The starting design was a nanobody of 124 residues, and it had no dependable resting place on its target, a putative transcriptional regulator from Fervidobacterium. Every structure and effect described here came from computation, and none was checked by experiment.

The target sequence: MRRKCACQHRGEGHHGPHICEQIGFSVGDYLTAVILKELSKKPMHGYELYDKISQAEYYPFKHDQSVIYSLLRKLNAHGLVSYSLQEGNGGLRKVYEITEEGLKYLEQLVEYISRLKQAFDLFLNA

The starting nanobody, numbered sequentially rather than by an antibody scheme: QVQLVESGGGLVQAGGSLRLSCAASGRTDGTYFTGWFRQAPGKEREFVAAISKGGGLTYYADSVKGRFTISRDNAKNTVYLQMNSLKPEDTAVYYCAAPRYIYLGGPPEYVLYWGQGTQVTVSS

Computed backbone of the complex, before any changes:
């Protein structure tokens, strides 16, 4: 049996984000899941990540590169990704990697996506 | 400390199937994935498949997608690799592993624990 998530939105971020069934699931939540899924495969810098997502069959939507970087900043602020600086041809580059908390959050997102898939199947056949 | 014990290897004809098992015992602190690597004669160990502790995240090497399925039974602390449509190229020693990342394209130092391996031989 799955645990229910109770969320309060008062502008206080204490322990990282939670998926809340009462809030719904936005396109931004799906892109967050996609970012975390790709980073669970290997660390990568932002441009490589953008390129991987642009080619991913499971994310067929267009997106602005700035949206990816904005989400990476949010994920880093919540401790779901981290980065290190590495030398590249044009100077220092951020290489992002998923954290253990990011992996836990990704599993929660995947569980919710699976429930949505079941609901969508039922809706389409109702 | 974690001990990983593989079983289920053997000899099989091309097109056949095998199921590998990896039983884990001991403390699993610090491990998030359990998976399989393989090493053919004269080649480096390569990633095959991995599954997360919760079972919701699965990853496969391109060479085995659609043919191999990884799963787990947490009550038995056991991870399975169902291998279908086997090819001679799948011949290798298969190692159960507990990597920190499921993949880096890279170094085995991200694997925290290795099993001793089980031989899979696919004859034509």
């Amino acid at each position: 049996m799955r645990r229910k998530c109770a969320c309060q939105h008062r502008g206080e971020g204490h322990h990282g984000p939670h998926i809340c069934e009462q809030i719904g699931f936005s396109v931004g939540d799906y892109l967050t899941a996609v970012i975390l899924k790709e980073l669970s495969k290997k660390p990568m810098h932002g441009y490589e990540l953008y390129d991987k997502i642009s080619q991913a069959e499971y994310y067929p939507f267009k997106h602005d590169q700035s949206v990816i970087y904005s989400l990476l900043r949010k994920l880093n602020a919540h401790g779901l990704v981290s980065y290190s600086l590495q030398e590249g041809n044009g100077g220092l580059r951020k290489v992002y990697e998923i954290t253990e908390e990011g992996l836990k959050y990704l599993e929660q997102l995947v569980e919710y996506i699976s429930r949505l898939k079941q609901a969508f199947d039922l809706f389409l056949n109702a | 400390q974690v001990q990983l014990v593989e079983s289920g290897g053997g000899l099989v004809q091309a097109g056949g199937s095998l199921r590998l098992s990896c039983a884990a015992s001991g403390r699993t602190d610090g491990t998030y994935f359990t998976g399989w690597f393989r090493q053919a004669p004269g080649k480096e160990r390569e990633f095959v498949a991995a599954i997360s502790k919760g079972g919701g995240l699965t990853y496969y090497a391109d060479s085995v997608k659609g043919r191999f399925t990884i799963s787990r039974d947490n009550a038995k602390n056991t991870v399975y690799l169902q291998m279908n449509s086997l090819k001679p190229e799948d011949t290798a020693v298969y190692y159960c592993a507990a990597p920190r990342y499921i993949y880096l394209g890279g170094p085995p130092e991200y694997v925290l624990y290795w099993g001793q391996g089980t031989q899979v031989t696919v004859s034509s």

The first mutant put leucine in place of the binder's Tyr32 in CDR1 and, in CDR3, leucine in place of Ile102 and aspartate in place of Tyr103. The old residues had no assignable contacts. There was reason to expect stronger binding, and all three edits stayed. Leu32 lay against the target's helical Glu100 and Leu103, while the binder's Leu102 and Asp103 formed backbone hydrogen bonds with target Lys41. No single edit could take the credit.

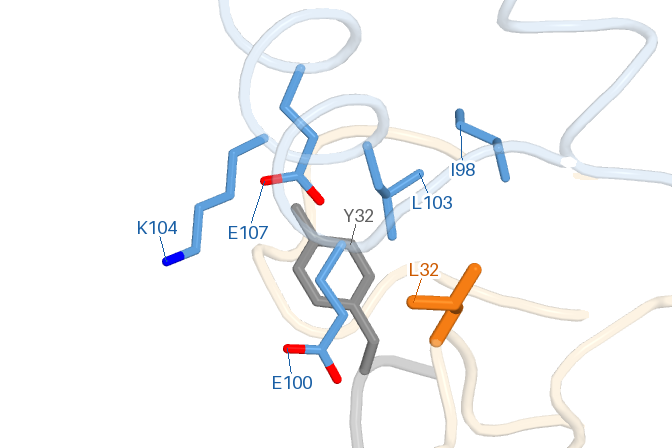
Leucine in place of Tyr32 near target Glu100 and Leu103, with the old side chain gray, the new one orange and the target blue. In every panel, a dashed line is a polar contact in that particular model; a bond that most other predictions lack is treated as absent in the text.

Next came arginine in place of Lys53, a CDR2 residue that grazed target Glu107, and leucine in place of CDR3's Pro99, which had no lasting contact. Predicted binding improved, and both were kept. Arg53 formed a salt bridge with target Glu100, while Leu99 found no partner, making that charge pairing the likelier contributor.

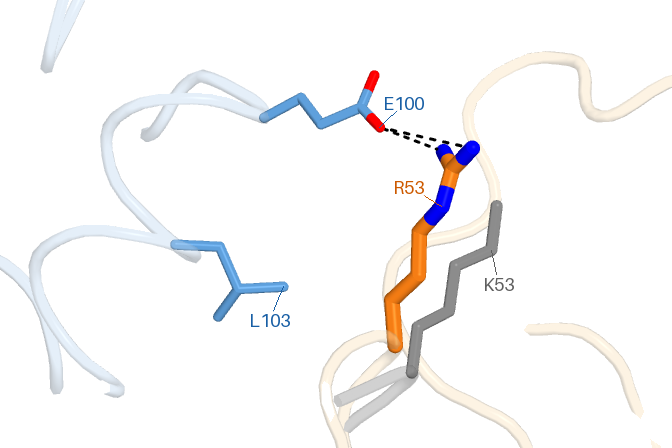
Arginine in place of Lys53, with target Glu100 and Leu103.

The third mutant had methionine in place of Phe33, which rested on target Ser40, and glutamine in place of Leu102, whose backbone bonded to target Lys41. The model expected binding to fall sharply. No reliable pose remained, so neither edit could be singled out.

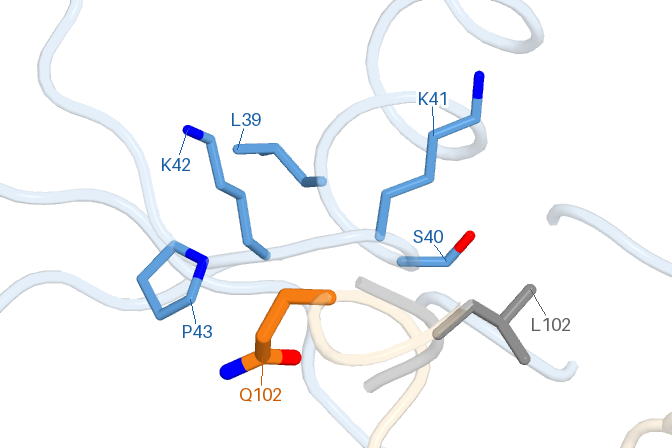
Glutamine in place of Leu102, overlaid on the earlier pose beside target Ser40 and Lys41.

Then came lysine in place of the binder's Arg100 and valine in place of Asp103. The arginine had paired with target Glu97 and hydrogen-bonded to the Ile98 backbone; the aspartate had engaged Lys41 and Lys42. Against the best design so far, this mutant ranked far lower for predicted binding. Lysine scarcely reached Glu97 and valine lost steady contact, although Leu102 gained a backbone bond to target Ser40. Arginine's broad, forked tip probably offered something that charge alone could not.

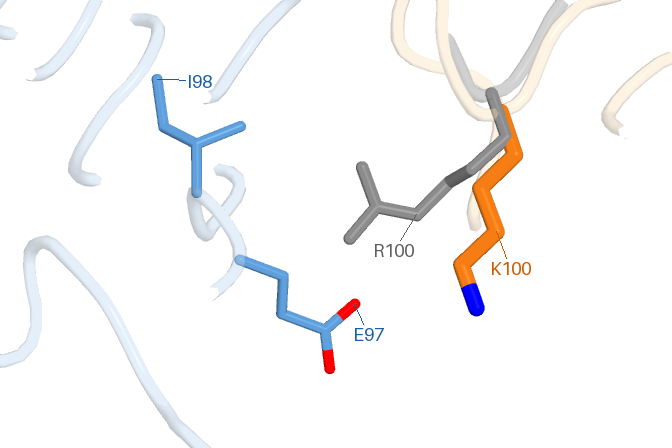
Lysine in place of Arg100, with target Glu97 and Ile98.

The fifth mutant put phenylalanine in place of Leu57, which sat on the target helix at Leu106, Glu107 and Val110, and tyrosine in place of Leu102, beside target Lys41. There was reason to expect much weaker binding. The pose became uncertain, perhaps because one ring or both fitted poorly.

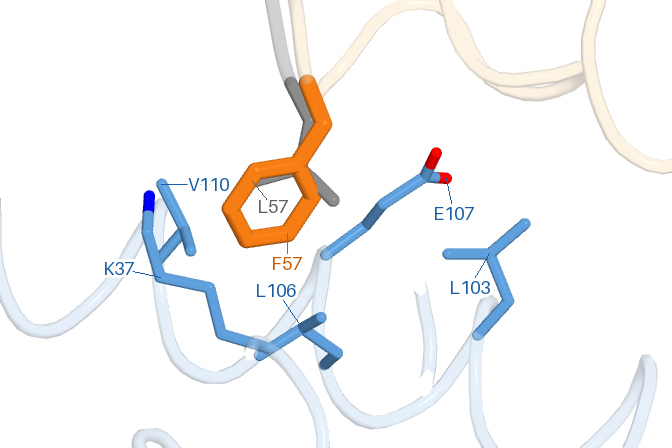
Phenylalanine in place of Leu57, near target Leu106, Glu107 and Val110.

Another mutant combined arginine in place of Gly55, which brushed target Glu107, with aspartate in place of Leu102, again beside Lys41. Predicted binding was greatly reduced. No trustworthy pose emerged, even though each new charge seemed to complement its target neighbor.

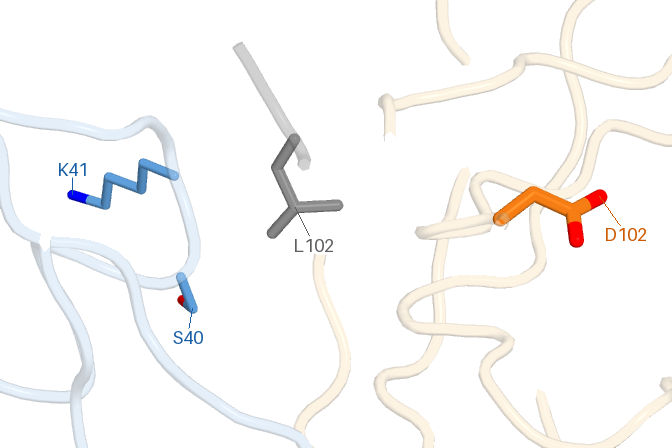
Aspartate in place of Leu102, overlaid on the earlier pose beside target Ser40 and Lys41.

The seventh mutant carried only valine in place of Gly56, which lightly touched target Glu107 and Val110. The model expected binding to rise, and the valine was kept. It nestled against Glu107, Val110 and Glu111, and its backbone hydrogen-bonded to Glu107. Leu102 also gained a backbone bond to target Ser40. A compact, branched side chain apparently covered helix surface that glycine had left bare.

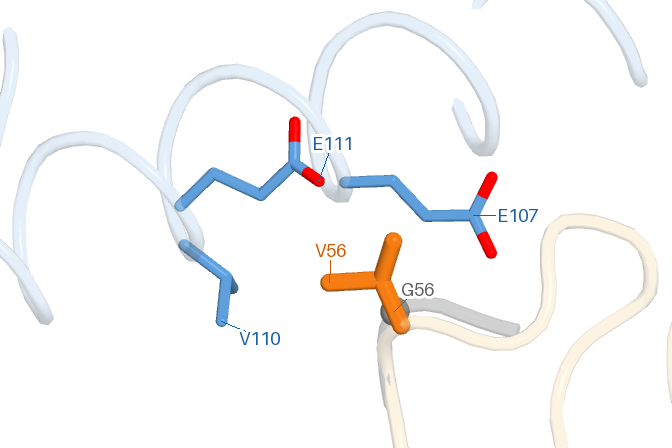
Valine in place of Gly56, with target Glu107, Val110 and Glu111.

Three CDR2 edits followed: aspartate in place of Gly55, now backbone-bonded to target Glu107; phenylalanine in place of Leu57, on Leu106 and Val110; and aspartate in place of Tyr59, which skimmed Lys37 and Ser40. The mutant ranked far below the best design so far for predicted binding. It had no settled pose, and repulsion between Asp55 and target Glu107 was one possible cause.

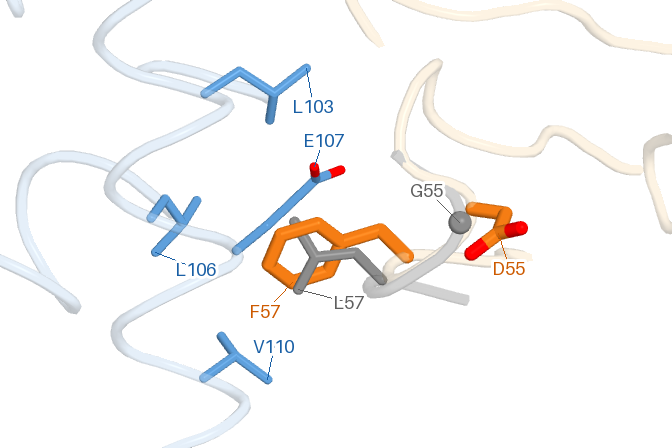
Phenylalanine in place of Leu57 and aspartate in place of Gly55, near target Leu106, Glu107 and Val110.

The ninth mutant had tyrosine in place of Leu57, on that same hydrophobic patch, and glutamine in place of Leu102, backbone-bonded to target Ser40 and Lys41. There was reason to expect far weaker binding. The model could not place it, so no contacts explained the loss.

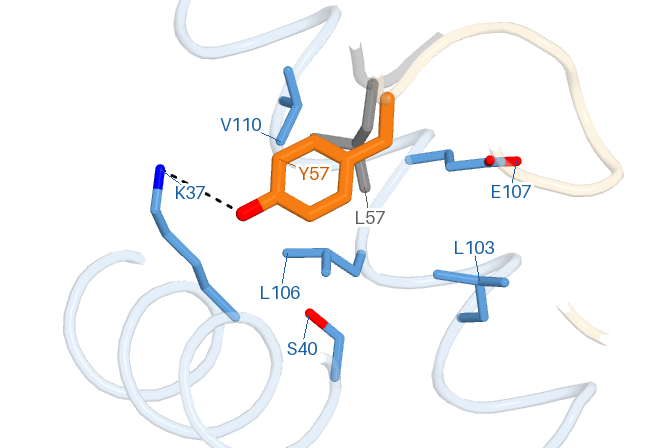
Tyrosine in place of Leu57, near target Leu106, Glu107 and Val110.

Next were leucine in place of Phe33, leucine in place of Arg53 and phenylalanine in place of Leu102. The old residues had met target Ser40, Glu100, and the Ser40–Lys41 backbone, respectively. Predicted binding dropped steeply. The pose was lost, and removing the charge that paired with Glu100 may have contributed.

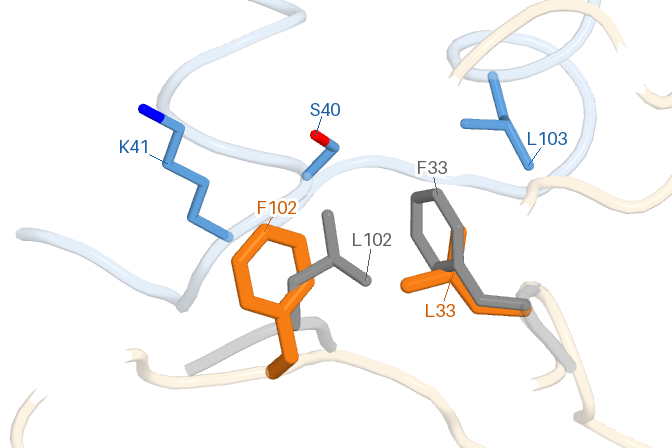
Phenylalanine in place of Leu102 and leucine in place of Phe33, near target Ser40 and Lys41.

The eleventh mutant put tyrosine in place of Val56, which touched target Glu107, Val110 and Glu111. The model expected binding to fall. Tyrosine kept the backbone bond and both glutamate contacts but lost Val110, suggesting that valine's short hydrophobic branches suited this spot better than a long ring.

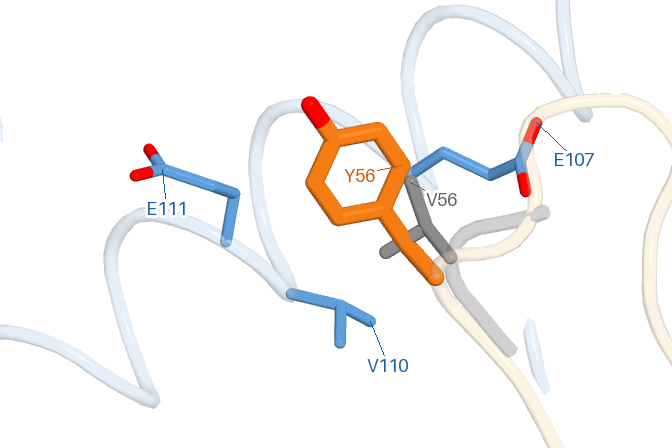
Tyrosine in place of Val56, with target Glu107, Val110 and Glu111.

Then came histidine in place of Phe33, over target Ser40, and glutamate in place of Leu57, over Leu106 and Val110. Compared with the best design so far, this ranked much lower for predicted binding. No firm pose survived; a carboxylate was plausibly a poor match for a greasy patch beside target Glu107.

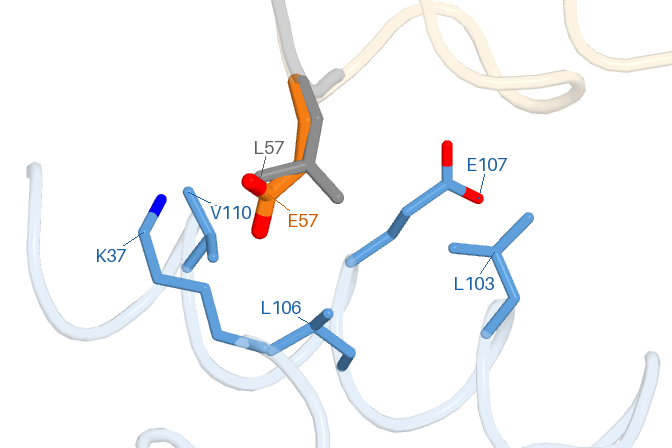
Glutamate in place of Leu57, overlaid on the earlier pose near target Leu106, Glu107 and Val110.

The thirteenth mutant had isoleucine in place of Thr31 in CDR1 and serine in place of Gly105 in CDR3, neither old residue being in steady contact. There was reason to expect stronger binding, and both edits were carried forward. The new residues also stayed clear of the target. However, the binder's Tyr101 gained packing on target Ser40 and Glu97, while Leu102 lost its bond to Lys41 and Asp103 its packing on Lys42. The benefit was presumably indirect, through loop shape.

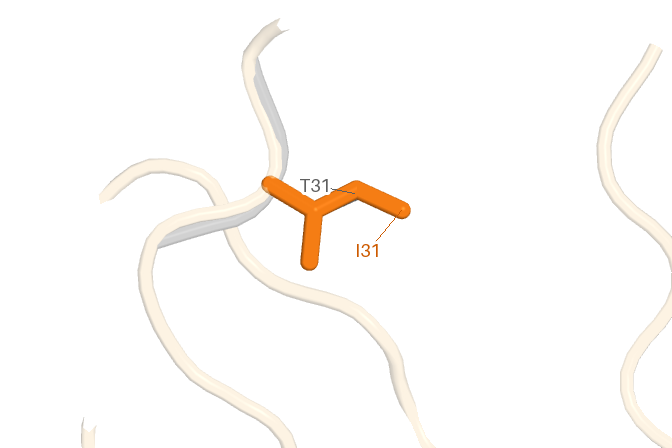
Isoleucine in place of Thr31, with no target residue near enough to draw.

Next came lysine in place of Arg53, paired with target Glu100; phenylalanine in place of Leu57, on Leu106 and Val110; and glutamate in place of Leu102, backbone-bonded to Ser40. Predicted binding was greatly reduced. Those contacts all survived, and Glu102 added a hydrogen bond to target Ser40 and packing on Lys41. But the binder's Gly55 and Val56 lost their backbone bonds to Glu107, and Val56 left Glu111. The larger ring may have displaced CDR2.

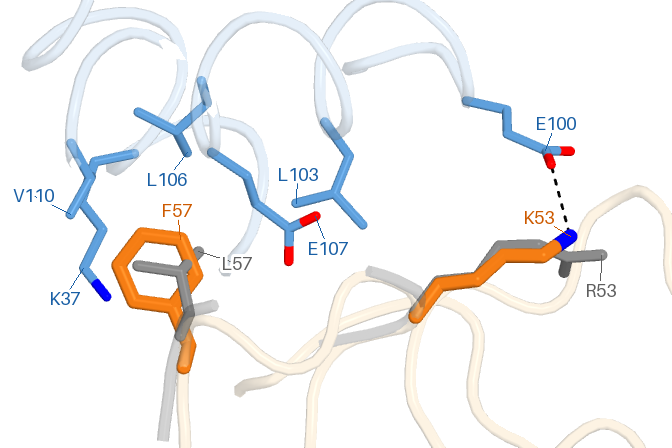
Phenylalanine in place of Leu57 and lysine in place of Arg53, near target Glu100, Leu106, Glu107 and Val110.

The fifteenth mutant restored tyrosine in place of Asp103, which by then only grazed target Lys41 and Lys42. The model expected binding to fall. Tyr103 bonded to the Lys41 backbone and leaned on Lys42, and the binder's Ser52 gained contact with target Leu103, but Tyr101 left Ser40. The contacts did not clearly explain the result; aspartate's charge may have suited the nearby lysines.

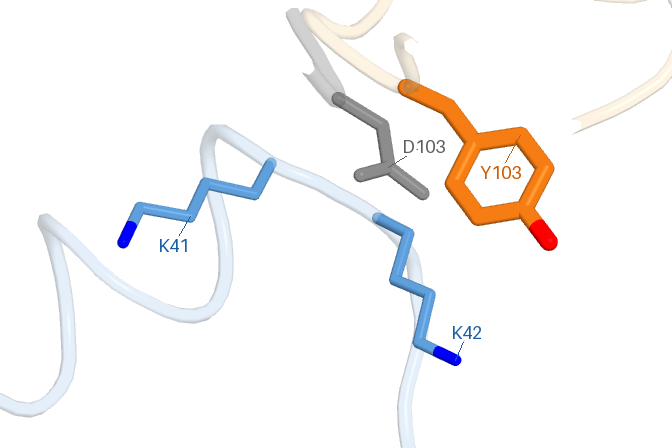
Tyrosine in place of Asp103, with target Lys41 and Lys42.

Another mutant put glutamate in place of Gly30, which brushed target Glu100, and tyrosine in place of the binder's Arg100, which held Glu97 and Ile98. It ranked far beneath the best design so far for predicted binding. There was no credible pose, plausibly because it removed a salt bridge and brought like charges together.

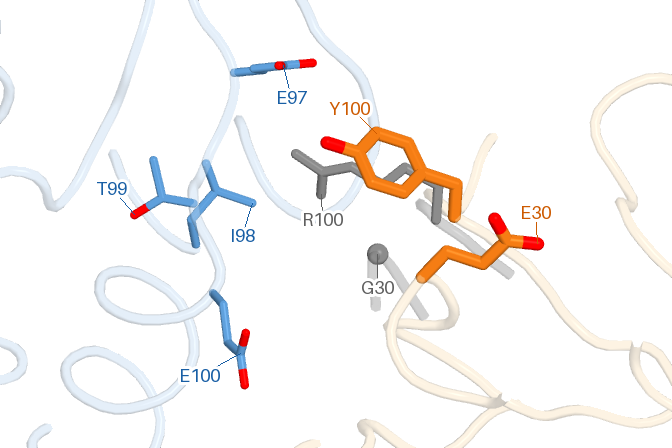
Tyrosine in place of Arg100 and glutamate in place of Gly30, near target Glu97, Ile98 and Glu100.

The seventeenth mutant had threonine in place of Gly30, at the edge of target Glu100, and tryptophan in place of Gly55, backbone-bonded to Glu107. There was reason to expect much weaker binding. Thr30 made no lasting contact, Trp55 hardly touched Glu107, and Val56 lost its bond to that glutamate. The turn may have needed glycine's small size and flexibility.

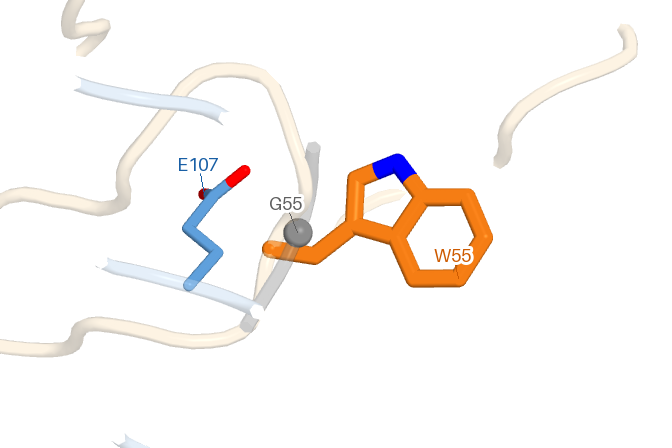
Tryptophan in place of Gly55, with target Glu107.

The best design overall was the thirteenth mutant, with a confidently modelled interface and far better predicted binding than the start. It carried Ile31, Leu32, Arg53, Val56, Leu99, Leu102, Asp103 and Ser105.

Its sequence: QVQLVESGGGLVQAGGSLRLSCAASGRTDGILFTGWFRQAPGKEREFVAAISRGGVLTYYADSVKGRFTISRDNAKNTVYLQMNSLKPEDTAVYYCAALRYLDLSGPPEYVLYWGQGTQVTVSS

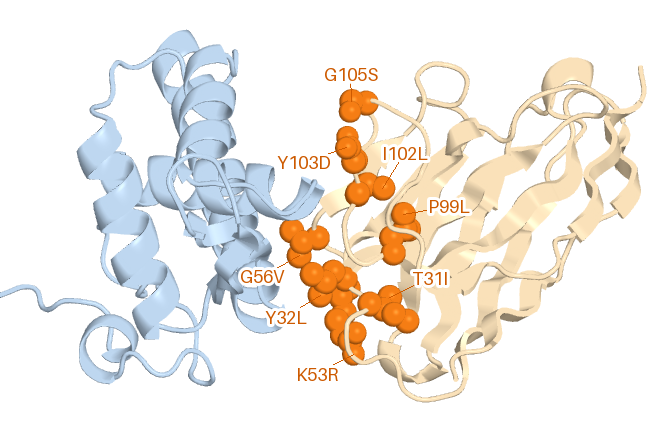
The final complex, with the target pale blue, the binder pale orange and the side chains that differ from the start as orange spheres.

So what did this target want? Along its helix, the predictions favored compact hydrophobic side chains: the binder's Leu32 on target Leu103, Val56 on Val110, and Leu57 on Leu106 and Val110. They favored a CDR2 turn that hydrogen-bonded to target Glu107 through Ser52 and the backbones of Gly54, Gly55 and Val56, along with arginines at binder positions 53 and 100 to pair with target Glu100 and Glu97.

Along the target's Ser40 to Pro43 stretch, they favored aromatic packing from the binder's Phe33, Tyr101 and Tyr110, a backbone bond from Leu102, and aspartate near the lysines.

The clearest things to avoid were tyrosines at binder positions 56 and 103, each tested alone. Replacing the binder's Phe33, Gly55, Leu57, Arg100 or Leu102 always came with a large predicted loss, but always alongside other edits, so those warnings were less certain.